The binder covers a mostly hydrophobic surface of a DUF6894 domain-containing protein from Microvirga, where strands and helices present nonpolar side chains interspersed with acidic ones. All structures and binding effects here are computed estimates that only experiment could confirm.

Target sequence: MRCYFNLIDGYERILDLDGIEVSDLEQARLQAIKAIEELLEEDEGISEDWHSWTLEVTNEDGKILFSIPLYGILH

Starting binder sequence: SRDRREALRLRREALRLGLRLLEYGDREGYRIAQMAAIEYIKVVILGGNPEVAEEVIRKLREAVERLRRALREAEQ

The two are predicted to dock like this:
Amino acid sequence: MRCYFNLIDGYERILDLDGIEVSDLEQARLQAIKAIEELLEEDEGISEDWHSWTLEVTNEDGKILFSIPLYGILH
Amino acid sequence: SRDRREALRLRREALRLGLRLLEYGDREGYRIAQMAAIEYIKVVILGGNPEVAEEVIRKLREAVERLRRALREAEQ
Repeated sequence: MRCYFNLIDGYERILDLDGIEVSDLEQARLQAIKAIEELLEEDEGISEDWHSWTLEVTNEDGKILFSIPLYGILH
Repeated sequence: SRDRREALRLRREALRLGLRLLEYGDREGYRIAQMAAIEYIKVVILGGNPEVAEEVIRKLREAVERLRRALREAEQ
């Protein structure tokens, strides 16, 4: 299925207009966590700014398939 | 892979530039760096598919160039 990877911060949204084809949602979720952990380990400035953001992954209809609050990865 | 390493390098550069733009109060410039991070996440999920990696690298290079231009203007 085609999944869209959006960043959300309460009142601010950064929308993924292209999406990618995903065949295994749980695997995609685990890989997304891994990628975010890599980003946060490498840059202290990003970890301070991203603590209020959430990665919201949706289908073509905008239905939320899973969410990853970024403050939850900071540990 | 070489493509994943290049994507990672470009993503790191985009983030560095975006954080510097944020110090100047340029939130639109910083948003470009956040979009680059989304593209890197997609590469990781797809496991290095060559066609996707090439498109991601192109998008990342464009993002870095836009950020460099914005930073030069902010410093003038």

The binder is a 76-residue helical miniprotein whose second helix makes most of the contacts. Each mutant is built on the running best, initially the starting design, and its replacements are carried forward only where stated.

## Mutant 1: I38M+Y40K

In binder helix 2, I38 rests on target F5, L7 and I14, while Y40 touches target L39 and hydrogen-bonds to E38. It seems that the I38M+Y40K variant binds far less strongly than the running best in the prediction. No reliable binding pose emerges. Both replacements may disrupt hydrophobic packing, but their effects cannot be separated.

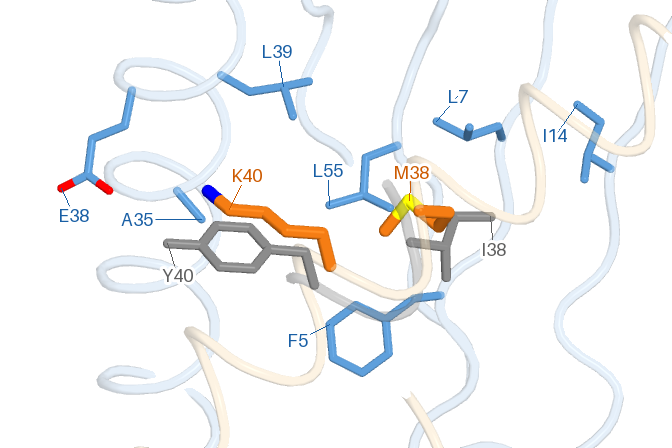
I38M+Y40K near target F5, L7, I14, E38 and L39, with old side chains gray, new ones orange and target residues blue. In every panel, a dashed line is a polar contact in that particular model; the text goes by what most predictions agree on, which may be fewer bonds.

## Mutant 2: R12F+I38L

R12, in binder helix 1, forms a salt bridge with target E42, and I38 lies against the target's strands. Relative to the running best, R12F+I38L is predicted to bind worse. F12 meets target E42 without pairing its charge, and L38 keeps only target L7. Either loss could be responsible.

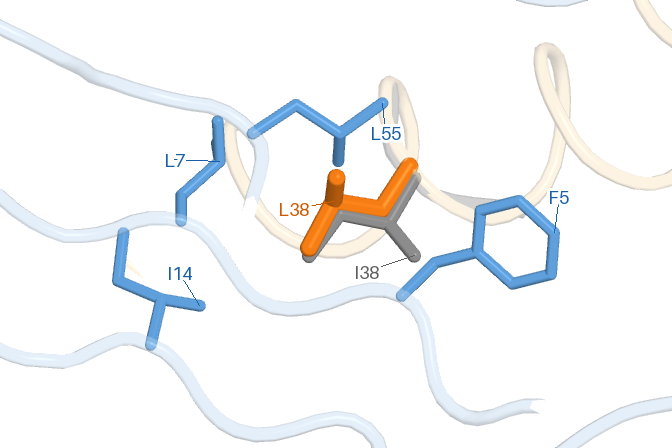
I38L beside target F5, L7 and I14.

## Mutant 3: Q34V+I45Y

In binder helix 2, Q34 touches target I14, and I45 sits among target F5, I20 and A28. For the Q34V+I45Y variant, the modelled interface is weaker. V34 adds target W50, but Y45 merely grazes target Q31, suggesting that the ring does not fit where isoleucine did.

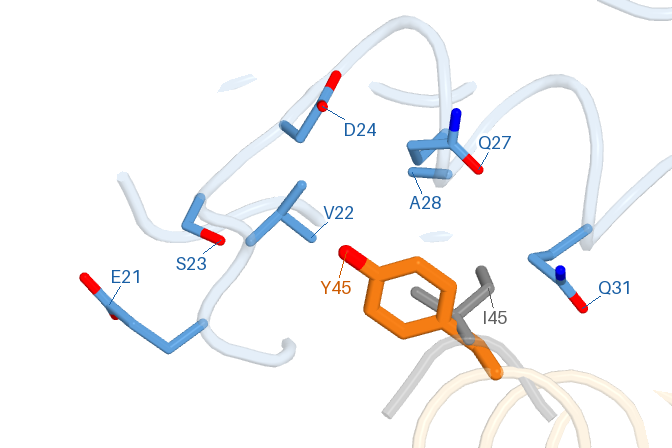
I45Y near target V22, Q27, A28 and Q31.

## Mutant 4: K42N+I45W

Binder K42 shares target F5 and I20 with binder I45 and forms a salt bridge with target D16. K42N+I45W is expected to impair binding severely. The binder can no longer be placed with confidence; the lost charge and the bulky tryptophan are both plausible causes.

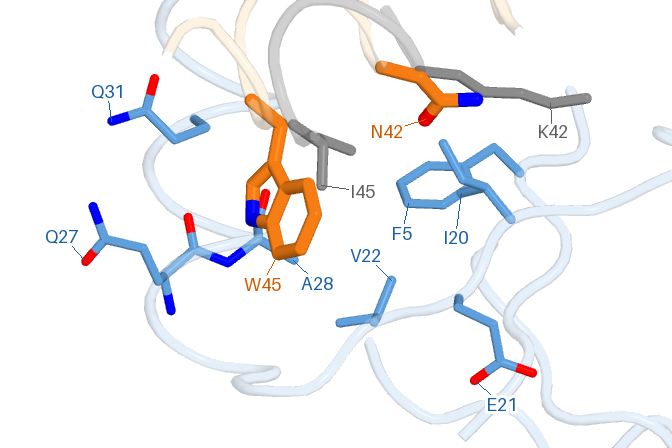
K42N+I45W near target F5, I20, A28 and Q31.

## Mutant 5: V43Y+I45A

Binder V43 has no lasting target contact, whereas I45 meets target F5, I20 and A28. The V43Y+I45A variant is predicted to bind far more strongly than the running best. A45 retains target F5 and A28, and Y43 finds no consistent partner. Binder L15 and L19 gain target L39 and I46, respectively. A smaller residue at 45 may let the helices settle better, though neither replacement is tested alone. Both are carried forward.

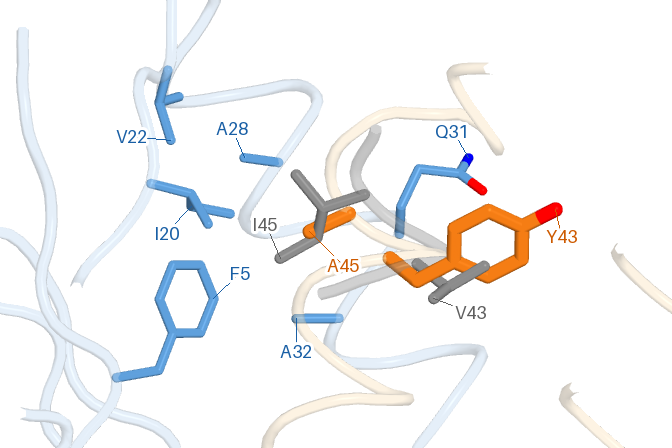
V43Y+I45A near target F5, I20, A28 and A32.

## Mutant 6: R27G+Y40F

Binder R27 pairs with target E12, and Y40 now only brushes target A35 and E38. Relative to the running best, R27G+Y40F is computed to bind far worse. F40 lies against target A35, E38 and L39, but G27 loses the salt bridge. Glycine may also loosen helix 2, although a cost from F40 cannot be excluded.

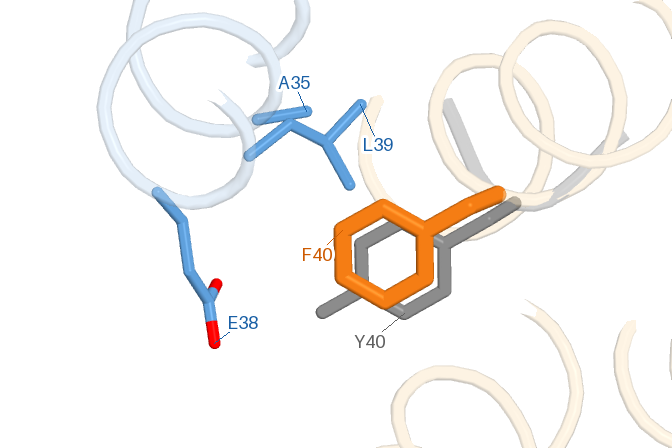
Y40F beside target A35, E38 and L39.

## Mutant 7: L46T

L46, at the end of binder helix 2, contacts target I20 and V22. For the L46T variant, the predicted interface is stronger. T46 keeps target I20, while binder K42 gains target G19 and binder V52 reaches I20. The smaller side chain probably lets its neighbors approach this strand and loop. L46T is carried forward.

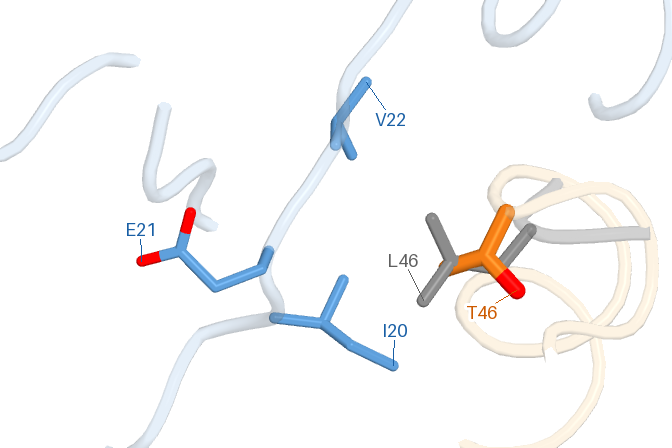
L46T beside target I20, E21 and V22.

## Mutant 8: T46R+N49Q

Binder T46 touches target I20; N49, in a binder loop, has no stable target partner. T46R+N49Q is predicted to impair binding. R46 stretches along target I20, E21 and V22 and hydrogen-bonds to the E21 backbone, while Q49 stays free. These added contacts do not explain the decline, though it fits a preference for a small residue at 46.

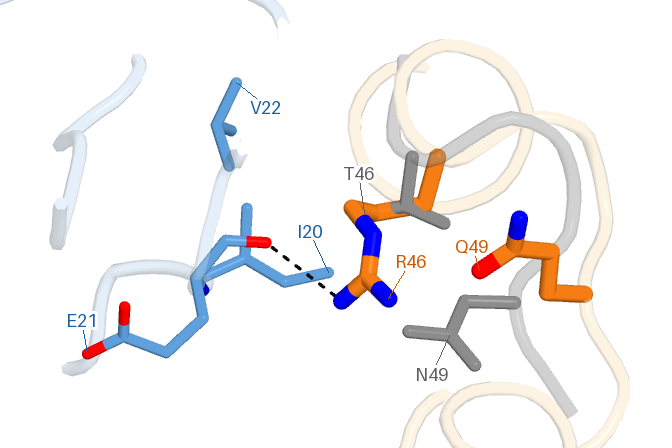
T46R+N49Q near target I20, E21 and V22.

## Mutant 9: Y30I

Y30, in binder helix 2, leans on target I46 and D49 and hydrogen-bonds to D49 and W50. In the model, the Y30I variant seems to bind less strongly than the running best. I30 scarcely reaches target D49, so tyrosine's length and hydroxyl group probably matter.

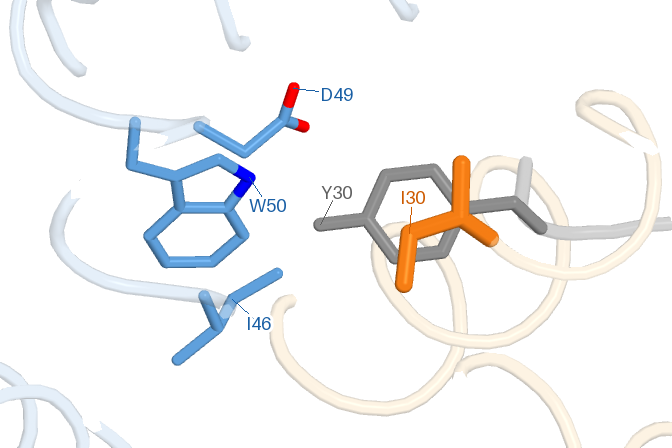
Y30I beside target I46, D49 and W50.

## Mutant 10: V44R+A45I

Binder V44 contacts target Q31 and A35, and A45 contacts target F5 and A28. Relative to the running best, V44R+A45I is expected to bind worse. R44 bonds with target Q31 and E38, and I45 packs more widely, but binder R11 loses its salt bridge to target E42. The added bulk may shift the binder unfavorably.

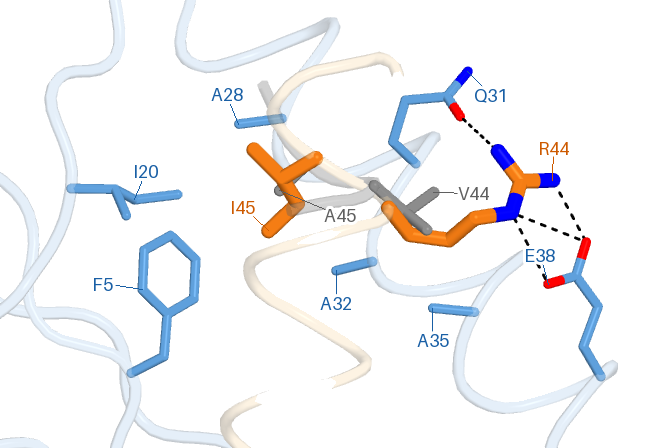
V44R+A45I near target F5, A28, Q31, A35 and E38.

## Mutant 11: R31L+Y43R

Binder R31 rests on target I14, and Y43 skims target I20. For the R31L+Y43R variant, the computed interface is much weaker. L31 keeps target I14, and R43 has no steady partner. Binder R11 loses its pairing with target E42, and binder E39 approaches the like-charged target D18, so poorer electrostatics may contribute.

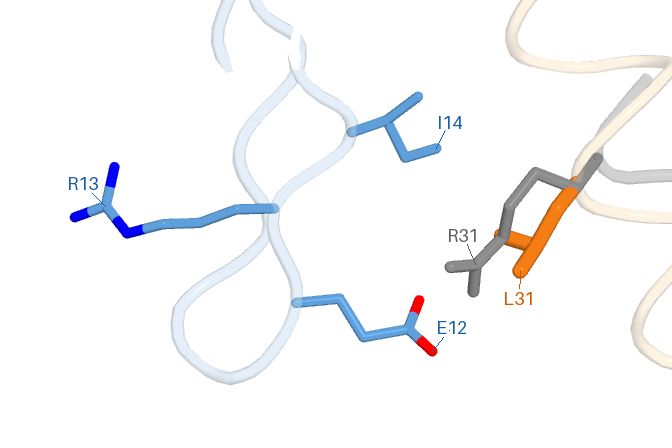
R31L beside target E12, R13 and I14.

## Mutant 12: L19R+G47I

L19, in binder helix 1, touches target G45 and I46, while binder loop residue G47 makes no lasting contact. L19R+G47I makes little difference to predicted binding. R19 only grazes the same residues and I47 remains free, suggesting that the leucine's packing is dispensable.

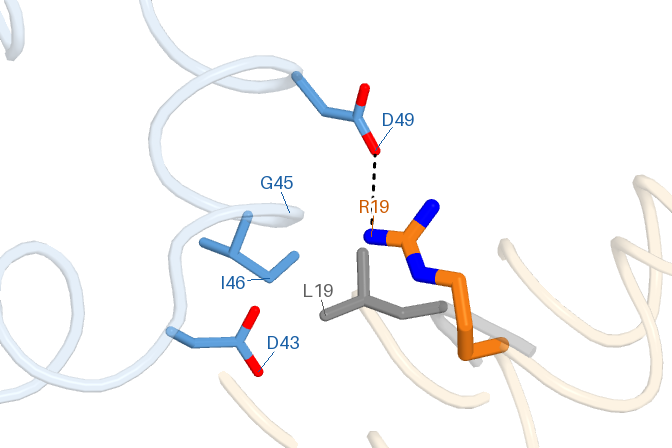
L19R near target D43, G45, I46 and D49.

## Mutant 13: R27K+K59N

Binder R27 now lightly touches target E12 and D49; K59, in binder helix 3, pairs with target D18. The R27K+K59N variant is predicted to bind less strongly than the running best. K27 holds no contact, and neutral N59 hardly meets target D18. The lost salt bridge is a plausible cause, though not an isolated one.

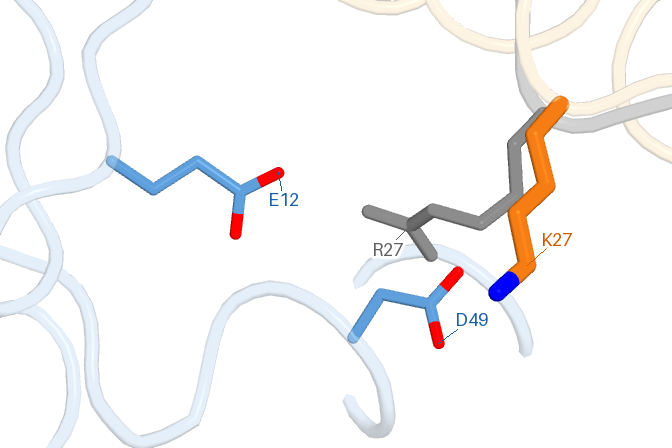
R27K near target E12 and D49.

## Mutant 14: V56M

V56, in binder helix 3, just reaches target I20. Relative to the running best, V56M is modelled to bind worse. M56 makes no steady target contact, and binder L15 and R31 lose target L39 and I14, respectively. The longer side chain may act indirectly, by altering how the helices sit.

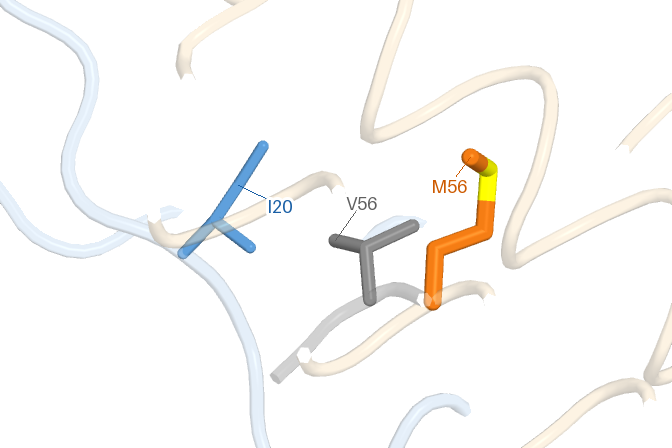
V56M near target I20.

## Mutant 15: Q34Y

Binder Q34 lies against target I14 and W50. For the Q34Y variant, the predicted interface is about as strong as before. Y34 adds target L7 and W53 and a hydrogen bond to W50, but binder Y30 loses its packing against target D49, perhaps offsetting the gain.

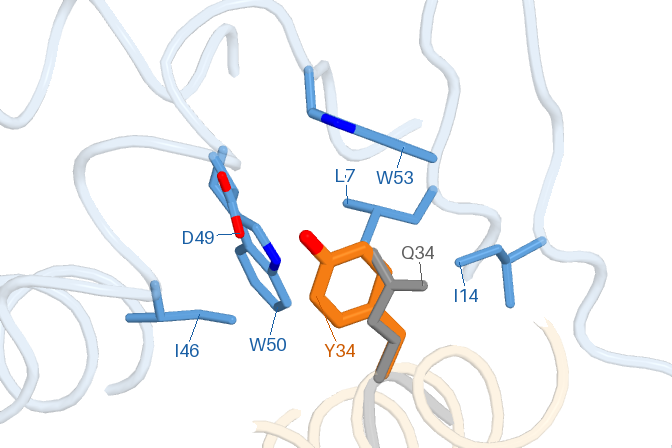
Q34Y among target L7, I14, W50 and W53.

## Mutant 16: L15N+K42L

Binder L15 contacts target L39 and I46, and K42 runs along target F5, G19 and I20 while pairing with D16. L15N+K42L is predicted to impair binding greatly. N15 trades its packing for a hydrogen bond to the target G45 backbone, and L42 keeps only target F5 and I20. Lost hydrophobic contact and lost charge pairing may both contribute.

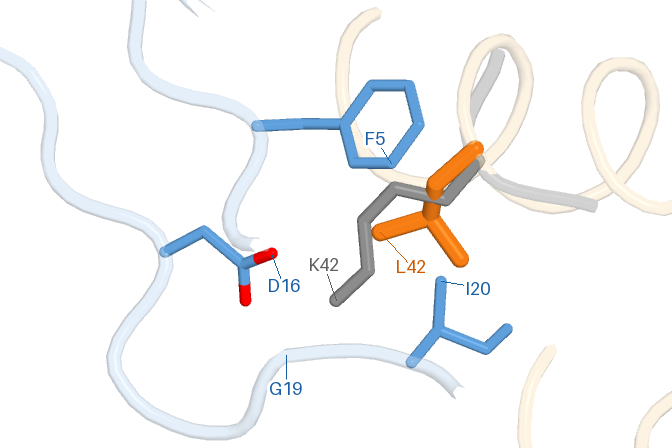
K42L beside target F5, D16, G19 and I20.

## Mutant 17: Q34W+A45D

Binder Q34 touches target I14 and W50, and A45 faces target F5 and A28. It seems from the model that the Q34W+A45D variant binds far less strongly than the running best. W34 packs much as the tolerated Y34 did, which casts suspicion on D45. Despite a hydrogen bond to the target A32 backbone, its charge is probably costly in such nonpolar surroundings.

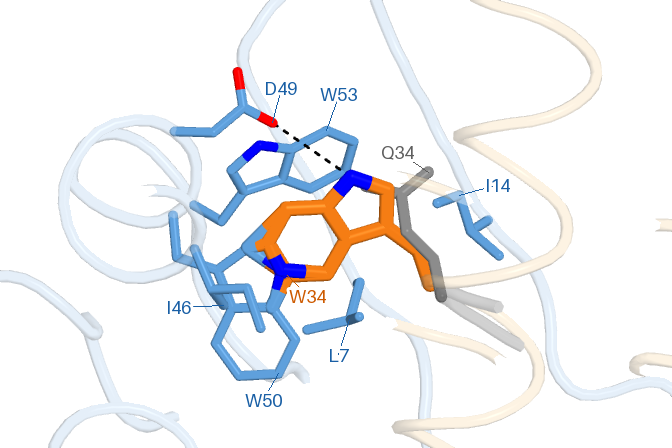
Q34W among target L7, I14, W50 and W53.

## Mutant 18: L19T+V44L

Binder L19 meets target G45 and I46, and V44 meets target Q31 and A35. Relative to the running best, L19T+V44L is predicted to bind better. T19 has no steady contact and L44 keeps only target A35, but binder R12 and I38 gain packing against target E42 and W50, respectively. The benefit may come from a small repositioning, and neither replacement can be credited alone. Both are kept.

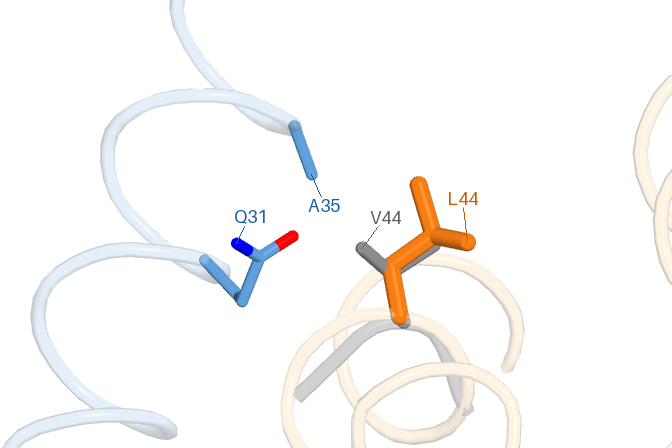
V44L beside target Q31 and A35.

## The resulting design

The best design overall is L19T+V43Y+V44L+I45A+L46T. Its interface is confidently modelled, and it is predicted to bind far better than the start.

Final binder sequence: SRDRREALRLRREALRLGTRLLEYGDREGYRIAQMAAIEYIKYLATGGNPEVAEEVIRKLREAVERLRRALREAEQ

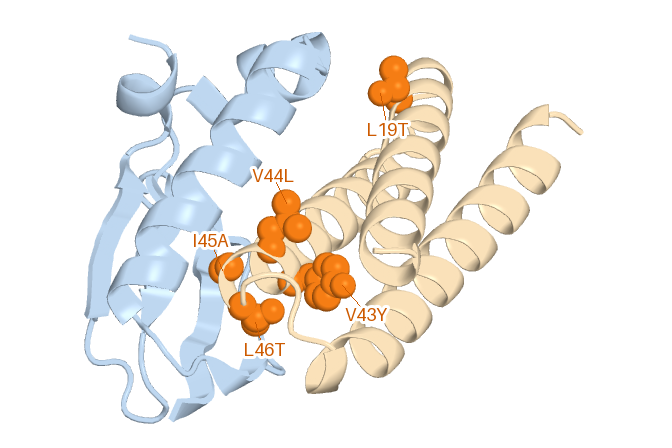
The final complex, with the target pale blue, the binder pale orange and side chains that differ from the start as orange spheres.

The predictions favor a hydrophobic core on binder helix 2: I38 against target L7, I14 and W50, I41 against target A32, I36 and W50, and L44 against target A35. The end of this helix does best with small, uncharged residues, alanine at 45 and threonine at 46.

Around that core, they favor tyrosine at binder position 30 to hydrogen-bond with target D49, and a nonpolar residue at 15 to cover target I46. The better designs also keep basic residues opposite the target's acids: binder R11 and R12 with target E42, K42 with target D16, and K59 with target D18. Binder positions 19 and 34 appear more tolerant.

Although much of the evidence comes from paired replacements, the predictions argue against bulk or negative charge at binder position 45, long side chains at 46 or 56, and removal of those salt bridges. Extra contacts from a larger side chain do not by themselves improve predicted binding.